# Antibody mutations at the surface of an HTH cro/C1-type domain

The binder, an antibody Fv, covers the N-terminus and first helix of its target, together with a later helix end, the loop that follows it and part of the C-terminal tail. The target is an HTH cro/C1-type domain-containing protein from the Rhizobium/Agrobacterium group. Every structure and binding outcome described here is computed rather than measured.

Target sequence: MLTTLEVEVLRNMALVMEQEREKRGMTTRELARLCELSESDYLGILDGSVNLRLSAIDRIGSNLGIPLVQLFGGPSGKLSLS

Starting design: VH: QVQLVQSGAEVKKPGESVKVSCKASGYTFIIDDIHWVRQAPGQGLEWMGWILLNNGGTQYNEKFKGRVTITADKSTSTAYMELSSLRSEDTAVYYCARPSLLTFYWGQGTTVTVSS VL: DIQMTQSPSSLSASVGDRVTITCKASQNIYSYLAWYQQKPGKAPKLLISSASSLKSGVPSRFSGSGSGTDFTLTISSLQPEDFATYFCQQYRTLSFTFGQGTKVEIK

Backbone model:
Amino acid sequence: MLTTLEVEVLRNMALVMEQEREKRGMTTRELARLCELSESDYLGILDGSVNLRLSAIDRIGSNLGIPLVQLFGGPSGKLSLS
Amino acid sequence: QVQLVQSGAEVKKPGESVKVSCKASGYTFIIDDIHWVRQAPGQGLEWMGWILLNNGGTQYNEKFKGRVTITADKSTSTAYMELSSLRSEDTAVYYCARPSLLTFYWGQGTTVTVSS
Amino acid sequence: DIQMTQSPSSLSASVGDRVTITCKASQNIYSYLAWYQQKPGKAPKLLISSASSLKSGVPSRFSGSGSGTDFTLTISSLQPEDFATYFCQQYRTLSFTFGQGTKVEIK
């Protein structure tokens, strides 16, 4: 069972990944591949049906070049840098 | 296949309460938020609040705080919305919804009519 | 709360017309805006998320643009099935809010 904080983090991460995919002009398959995810897992992240362990989240951040604070905090985490 | 099935239409008098149910079936969402949204005749959509089915965490639209209570029965994957002290302007279709960035699930709607 | 203001509230158009609907947020919502289509007696259908990301199965004549506070939904060539009401919705916050809707009617 996920805590409220864990739900918020997973939702924030999904928002940031989709924003990044749109920015790069990628399909869901292409972005999932870049993150070393199956497309099924990627779509599950968007739908809220897939949980990720911290190691997978760290790998996503590394492969996209996105700091973990931004993934956890959502797009507003980026704006703290302006 | 995911479905949100709501309870049937209600006719109420001013001052009464209504409790609408929303049963989620055919899914095992990890992020299990259920939102309540209403639409008065000829009007736009108005968000009322949400609940997390498994832990009971809620947030309410301040407009309805004090009159709306959202609860859940996690053993049946059912959310409930109770609106008290009904007024004629509460006449609306009430929807439960489960938003996501991939697929947006809506219940079929529950018509609540408040009339003297 | 973040207020969403749509314009126009209604419009009349013919099949083949280019239709433009705008949505303005009372504060910066970045690109966290969705567009919905709703037909009478039906629940809303998600068309666009992230201001411009077209959902699977939605015809390419639909497009969205904008960021920050000013957003636009465009239907490049209106089809008979597009006569409906369209709503914007912000989801920068979990207490999300909707625009009032724009009814697109046949001329």

Numbering is sequential along each chain. H: and L: mark the binder's heavy and light chains, and unprefixed residues belong to the target. Each variant is made from, and compared with, the running best, initially the starting design.

## L:Y32D and L:S52Q

In CDR-L1, L:Y32 rests against L15 and P75 and hydrogen-bonds to Q19, while L:S52 in CDR-L2 has no consistent partner. The variant ranks lower. It cannot be placed reliably on the target, perhaps because a small, charged aspartate is a poor cover for nonpolar side chains.

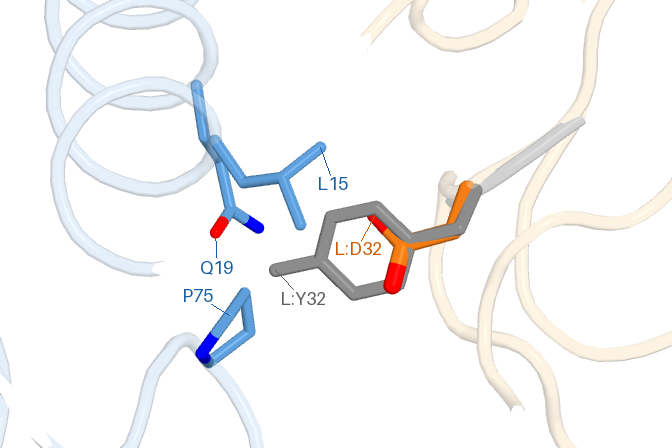
L:Y32D is overlaid on the earlier pose near L15, Q19 and P75, with the old side chain gray, the new one orange and target residues blue. Only one of the repeated predictions is pictured each time, with dashes for its possible hydrogen bonds; only those that persist from model to model count as bonds in the text.

## H:I30Y and H:N55S

H:I30 in CDR-H1 touches L2, S49, V50 and N51 and shares a backbone hydrogen bond with G48. H:N55 in CDR-H2 touches M1. Together the mutations are predicted to strengthen binding, giving a new running best.

The tyrosine keeps the old contacts, reaches L10 and hydrogen-bonds to N51. The serine adds a hydrogen bond to the L2 backbone, while H:W50 gains V7 and H:L52 gains L2 and T3. Either mutation could underlie this apparently closer fit.

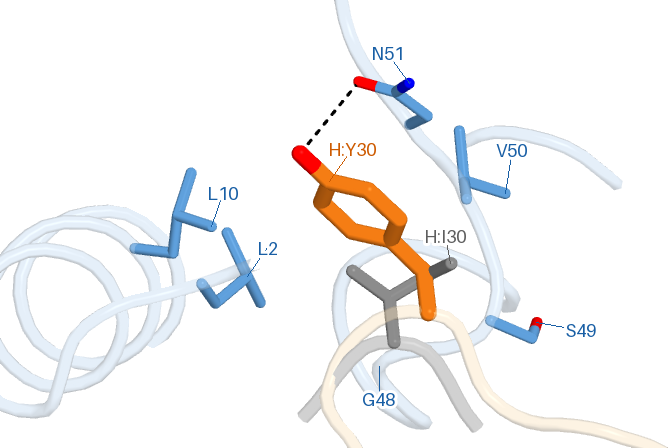
H:I30Y is shown with L2, L10 and G48 to N51.

## H:S100A and L:Y30K

H:S100 in CDR-H3 hydrogen-bonds to D47, and L:Y30 in CDR-L1 leans on P75. This pair ranks far lower and yields no dependable model of the complex. Alanine lacks the hydroxyl that serves the carboxylate, and lysine offers proline no ring, so both losses may matter.

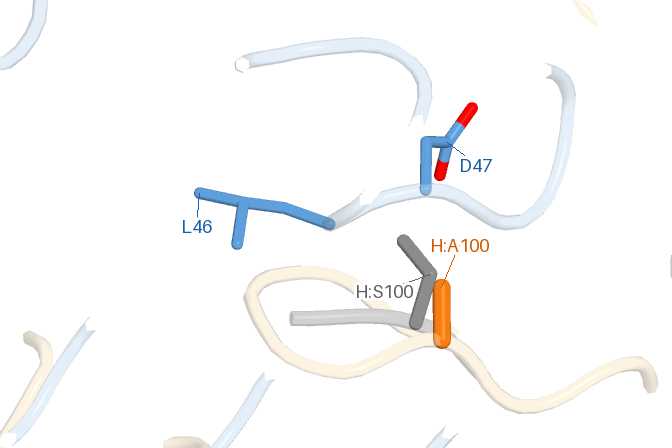
H:S100A is shown with L46 and D47.

## L:R92L

L:R92 in CDR-L3 contacts P75. With leucine here the design ranks higher and becomes the running best. The P75 contact persists, the residue's backbone now hydrogen-bonds to R11, and H:T103 gains a hydrogen bond to D47. Leucine plausibly suits the nonpolar proline better and removes a positive charge near R11.

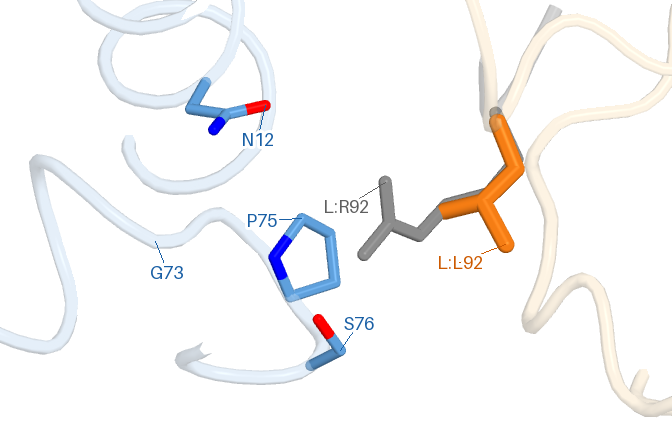
L:R92L is shown with N12, G73, P75 and S76.

## H:I31A and L:Y30V

H:I31 in CDR-H1 nestles against L2, V7 and L10 and makes a backbone hydrogen bond with G48, while L:Y30 touches P75. Shrinking both is predicted to weaken binding greatly. The binder's position becomes uncertain; alanine probably leaves the hydrophobic patch underfilled, though losing the tyrosine may contribute.

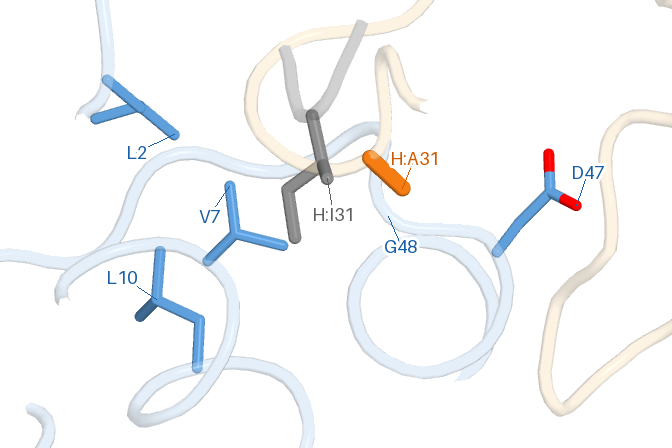
H:I31A is shown with L2, V7, L10, D47 and G48.

## H:L52F and H:S100A

H:L52 in CDR-H2 lies along L2, T3, T4 and V7, and H:S100 bonds to D47. The result ranks far below the running best. No reliable arrangement emerges. Phenylalanine may fit the start of the helix badly, but the missing serine hydroxyl could equally be responsible.

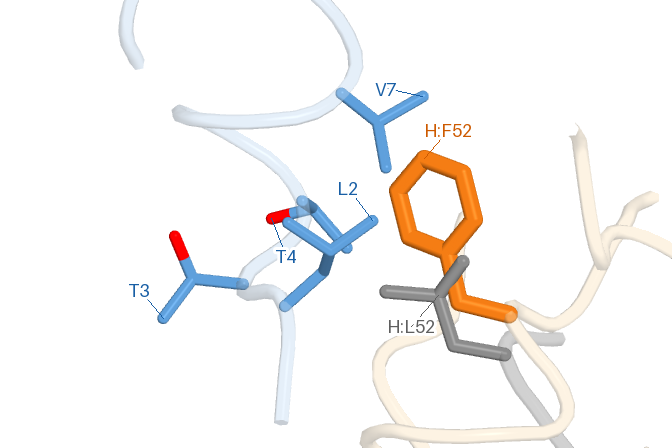
H:L52F is overlaid on the earlier pose beside L2, T3, T4 and V7.

## H:N54V and L:T93S

H:N54 in CDR-H2 touches M1, and L:T93 in CDR-L3 only grazes R11. The ranking is essentially unchanged, so the running best stands. Valine still meets M1, whereas serine has no regular partner. The H:Y30 contact with L10 and the L:S50 hydrogen bond to E22 also disappear, suggesting that neither is decisive.

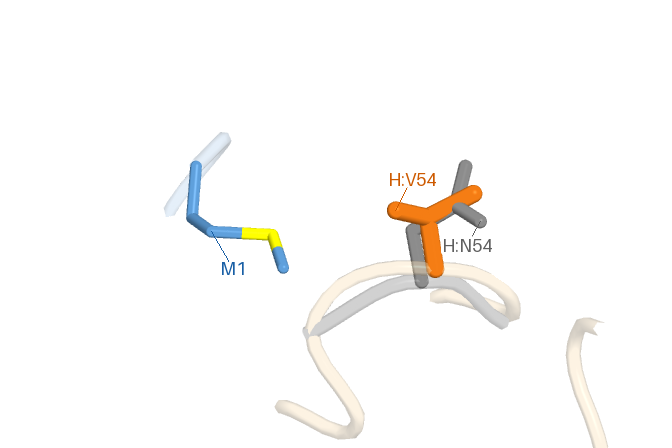
H:N54V is shown with M1.

## H:F29I

H:F29 in CDR-H1 sits against D47 and S49. This mutation alone is predicted to weaken binding sharply. Isoleucine merely brushes G48 and S49, and H:T103 loses its bond to D47. The broad ring probably both covers this target loop and supports the shape of CDR-H1.

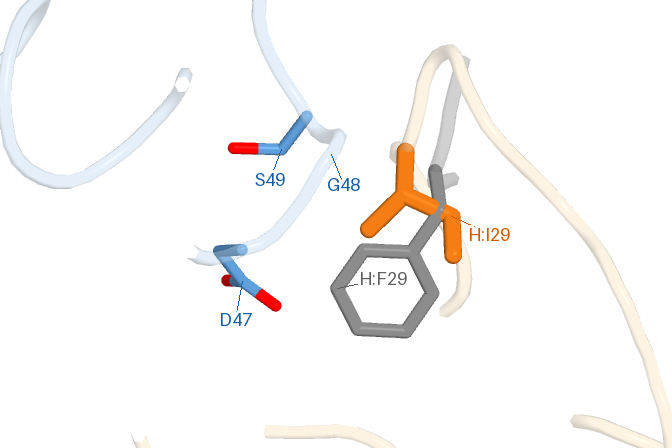
H:F29I is shown with D47, G48 and S49.

## H:I31V and H:L52M

H:I31 contacts L2, V7, L10 and G48, and H:L52 contacts L2, T3, T4 and V7. Changing both ranks far lower, with no trustworthy placement of the binder. Since both replacements are hydrophobic, this patch appears sensitive to size and shape, although the effects cannot be separated.

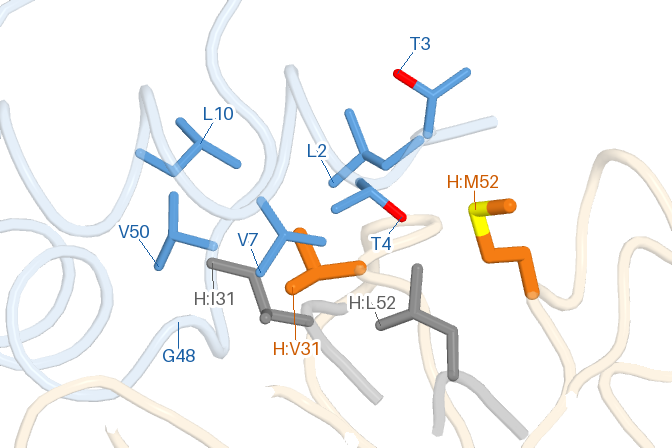
H:I31V and H:L52M are shown with L2, T3, T4, V7, L10, G48 and V50.

## H:Y30T and H:S100N

H:Y30 spans L2, L10 and G48 to N51, while H:S100 hydrogen-bonds to D47. Predicted binding is much weaker, and the complex cannot be modelled with confidence. Threonine is probably too short to reach as tyrosine does, and asparagine may not reproduce the geometry of the serine's bond.

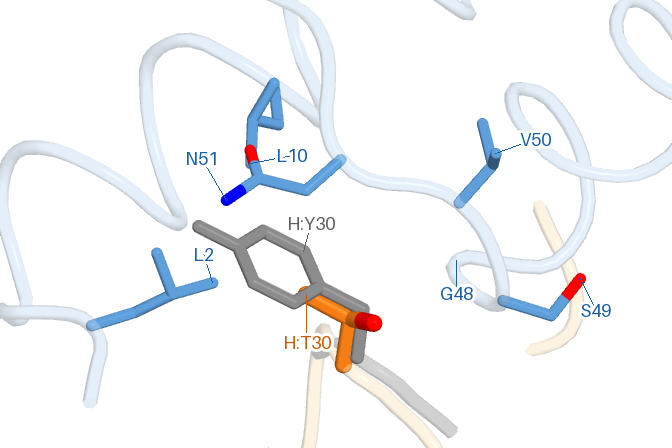
H:Y30T is shown with L2, L10 and G48 to N51.

## H:S100R and H:T103V

H:S100 and H:T103, both in CDR-H3, touch D47 and hydrogen-bond to it. Their joint replacement ranks far lower. Arginine forms a salt bridge with D47, but valine disengages, H:F29 loses D47, and H:L101 loses A14 and L15. New contacts from H:L102 to L15 and L:L94 to E8 evidently do not compensate. The long arginine may gain its charge pairing by displacing the loop.

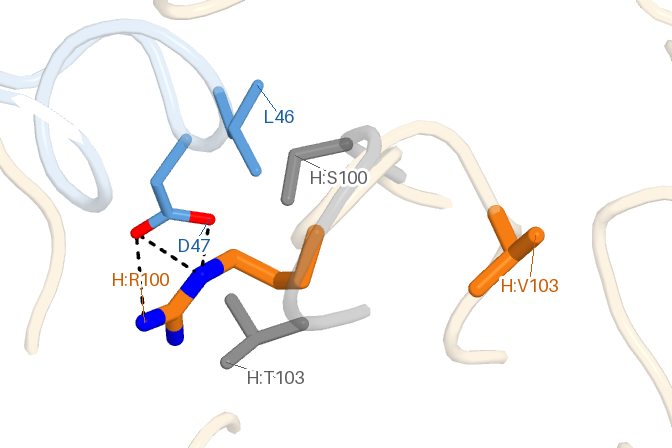
H:S100R and H:T103V are shown with L46 and D47.

## H:Y30F and L:L92F

H:Y30 covers L2, L10 and the G48 loop and hydrogen-bonds to N51. L:L92 touches P75 and bonds to R11 through its backbone. Phenylalanine at both sites is predicted to weaken binding greatly. The nonpolar contacts survive and L:L94 gains V7, but the bonds to N51 and R11 vanish, as does that from H:T103 to D47. The missing hydroxyl, the bulkier CDR-L3 residue or both could be the cause.

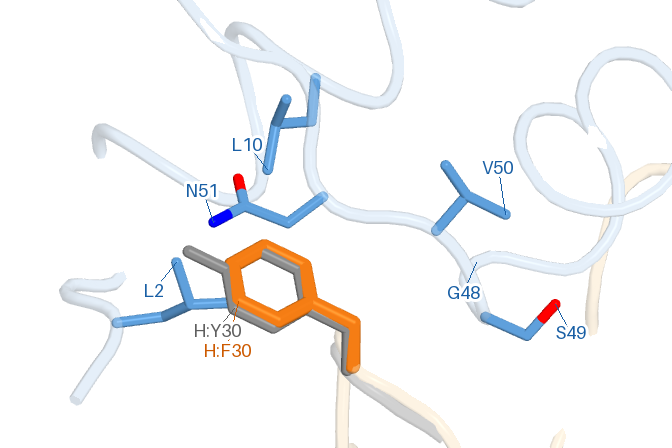
H:Y30F is shown with L2, L10 and G48 to N51.

## L:S50N

L:S50 in CDR-L2 hydrogen-bonds to E22. The asparagine variant ranks about level with the running best and is not kept. It makes only marginal contact with E22, again suggesting that the serine's bond contributes little.

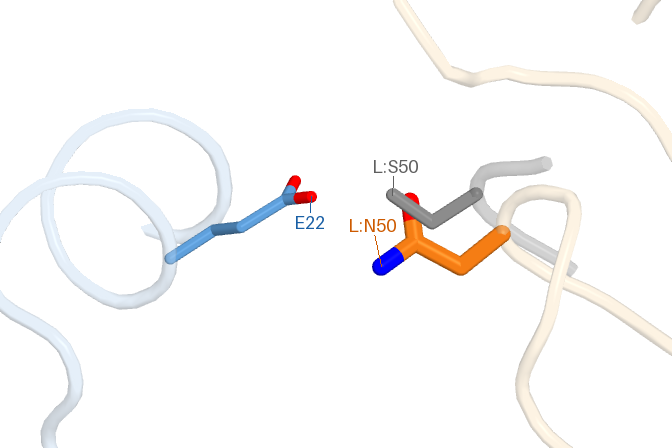
L:S50N is shown with E22.

## L:S31Q and L:Y32F

In CDR-L1, L:S31 has no lasting contact with the target, while L:Y32 touches L15 and P75 and, in this background, hydrogen-bonds to the L15 backbone. The variant ranks higher and takes over as the running best.

Glutamine lies against Q19 and hydrogen-bonds to E22, and phenylalanine retains L15 and P75. The gain comes despite losing the H:Y30 contact with L10 and the H:T103 bond to D47. Plausibly the ring suffices for the nonpolar surface while the longer glutamine reaches the polar one, though neither mutation is tested alone.

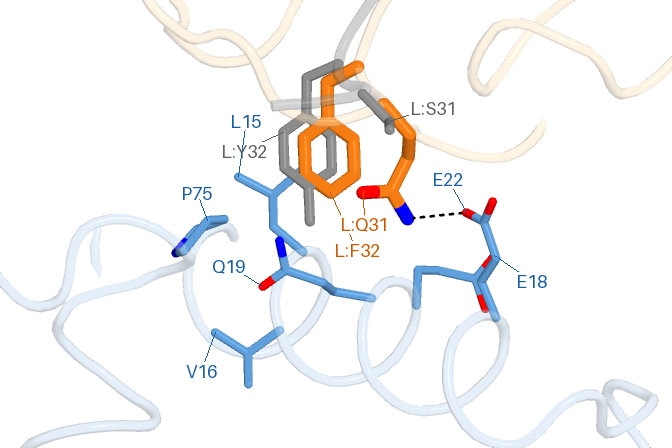
L:Y32F and L:S31Q are shown with L15, V16, E18, Q19, E22 and P75.

## H:S55R and L:L94K

H:S55 touches M1 and bonds to the L2 backbone, and L:L94 in CDR-L3 rests against R11. Introducing these positive charges lowers the ranking steeply and leaves the binding mode unresolved. Lysine may repel R11, and arginine may be too large for the serine's place.

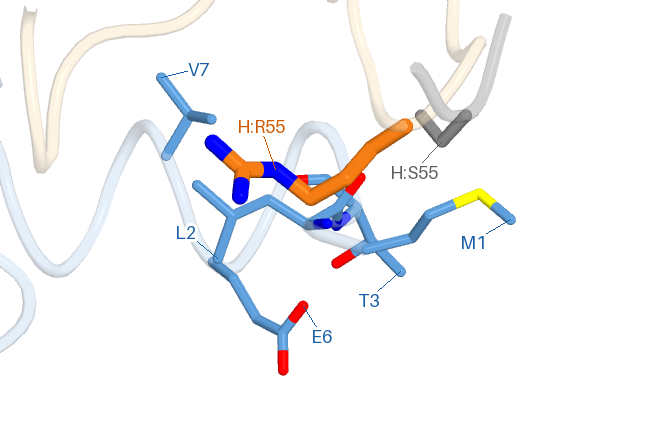
H:S55R is overlaid on the earlier pose near M1, L2, T3, E6 and V7.

## H:N54V

H:N54 still touches M1 in the running best. Alone on this background, valine is predicted to weaken binding. It scarcely reaches M1, and H:Y30 exchanges V50 for L10. These small shifts do not clearly explain why the outcome differs from the neutral pairing with L:T93S.

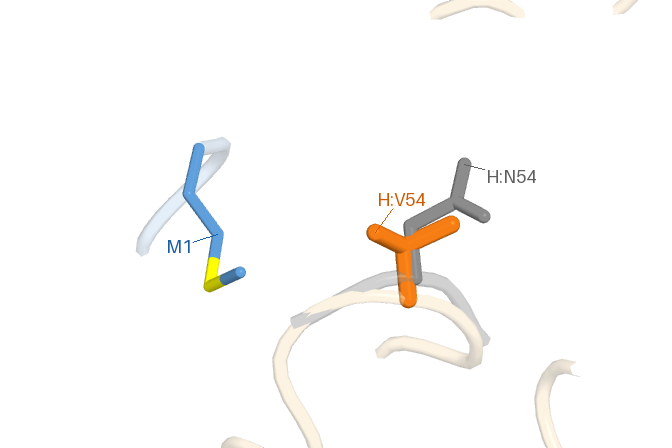
H:N54V is shown with M1.

## The resulting design

The best design overall carries H:I30Y, H:N55S, L:S31Q, L:Y32F and L:R92L. It ranks far higher than the starting design, and its interface is predicted with confidence.

Final design: VH: QVQLVQSGAEVKKPGESVKVSCKASGYTFYIDDIHWVRQAPGQGLEWMGWILLNSGGTQYNEKFKGRVTITADKSTSTAYMELSSLRSEDTAVYYCARPSLLTFYWGQGTTVTVSS VL: DIQMTQSPSSLSASVGDRVTITCKASQNIYQFLAWYQQKPGKAPKLLISSASSLKSGVPSRFSGSGSGTDFTLTISSLQPEDFATYFCQQYLTLSFTFGQGTKVEIK

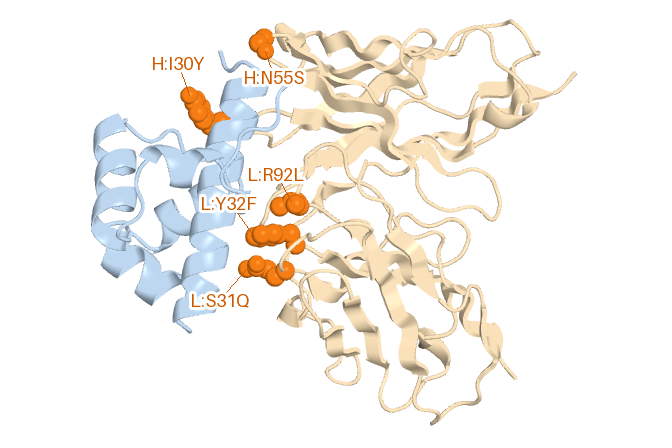
The whole final complex is shown with the target pale blue, the binder pale orange and the side chains that differ from the start as orange spheres.

## What the target wants from a binder

The predictions favor a close heavy-chain fit around L46 to N51. This means an aromatic ring at H:29, the clearest requirement shown by a single mutation, and a tyrosine at H:30 that can bond to N51. D47 is best met by the small hydroxyl of H:S100: every variant replacing it ranks far lower, although each carries a second mutation. H:R98, H:L101 and H:L102 also engage this region but remain untested.

Around L2 and V7, the models prefer the branched hydrophobic shapes of H:I31 and H:L52, with asparagine at H:54 and serine at H:55 beside M1. On the light chain, they favor rings at L:30 and L:32 against P75, leucines at L:92 and L:94 near R11, and glutamine at L:31 reaching Q19 and E22.

The predictions argue against shrinking the core hydrophobic side chains, adding bulk at H:52, H:100 or L:92, placing charge against L15 or P75, and bringing positive charge near R11. Most of these cautions rest on paired mutations, so the blame assigned to any one position is an inference.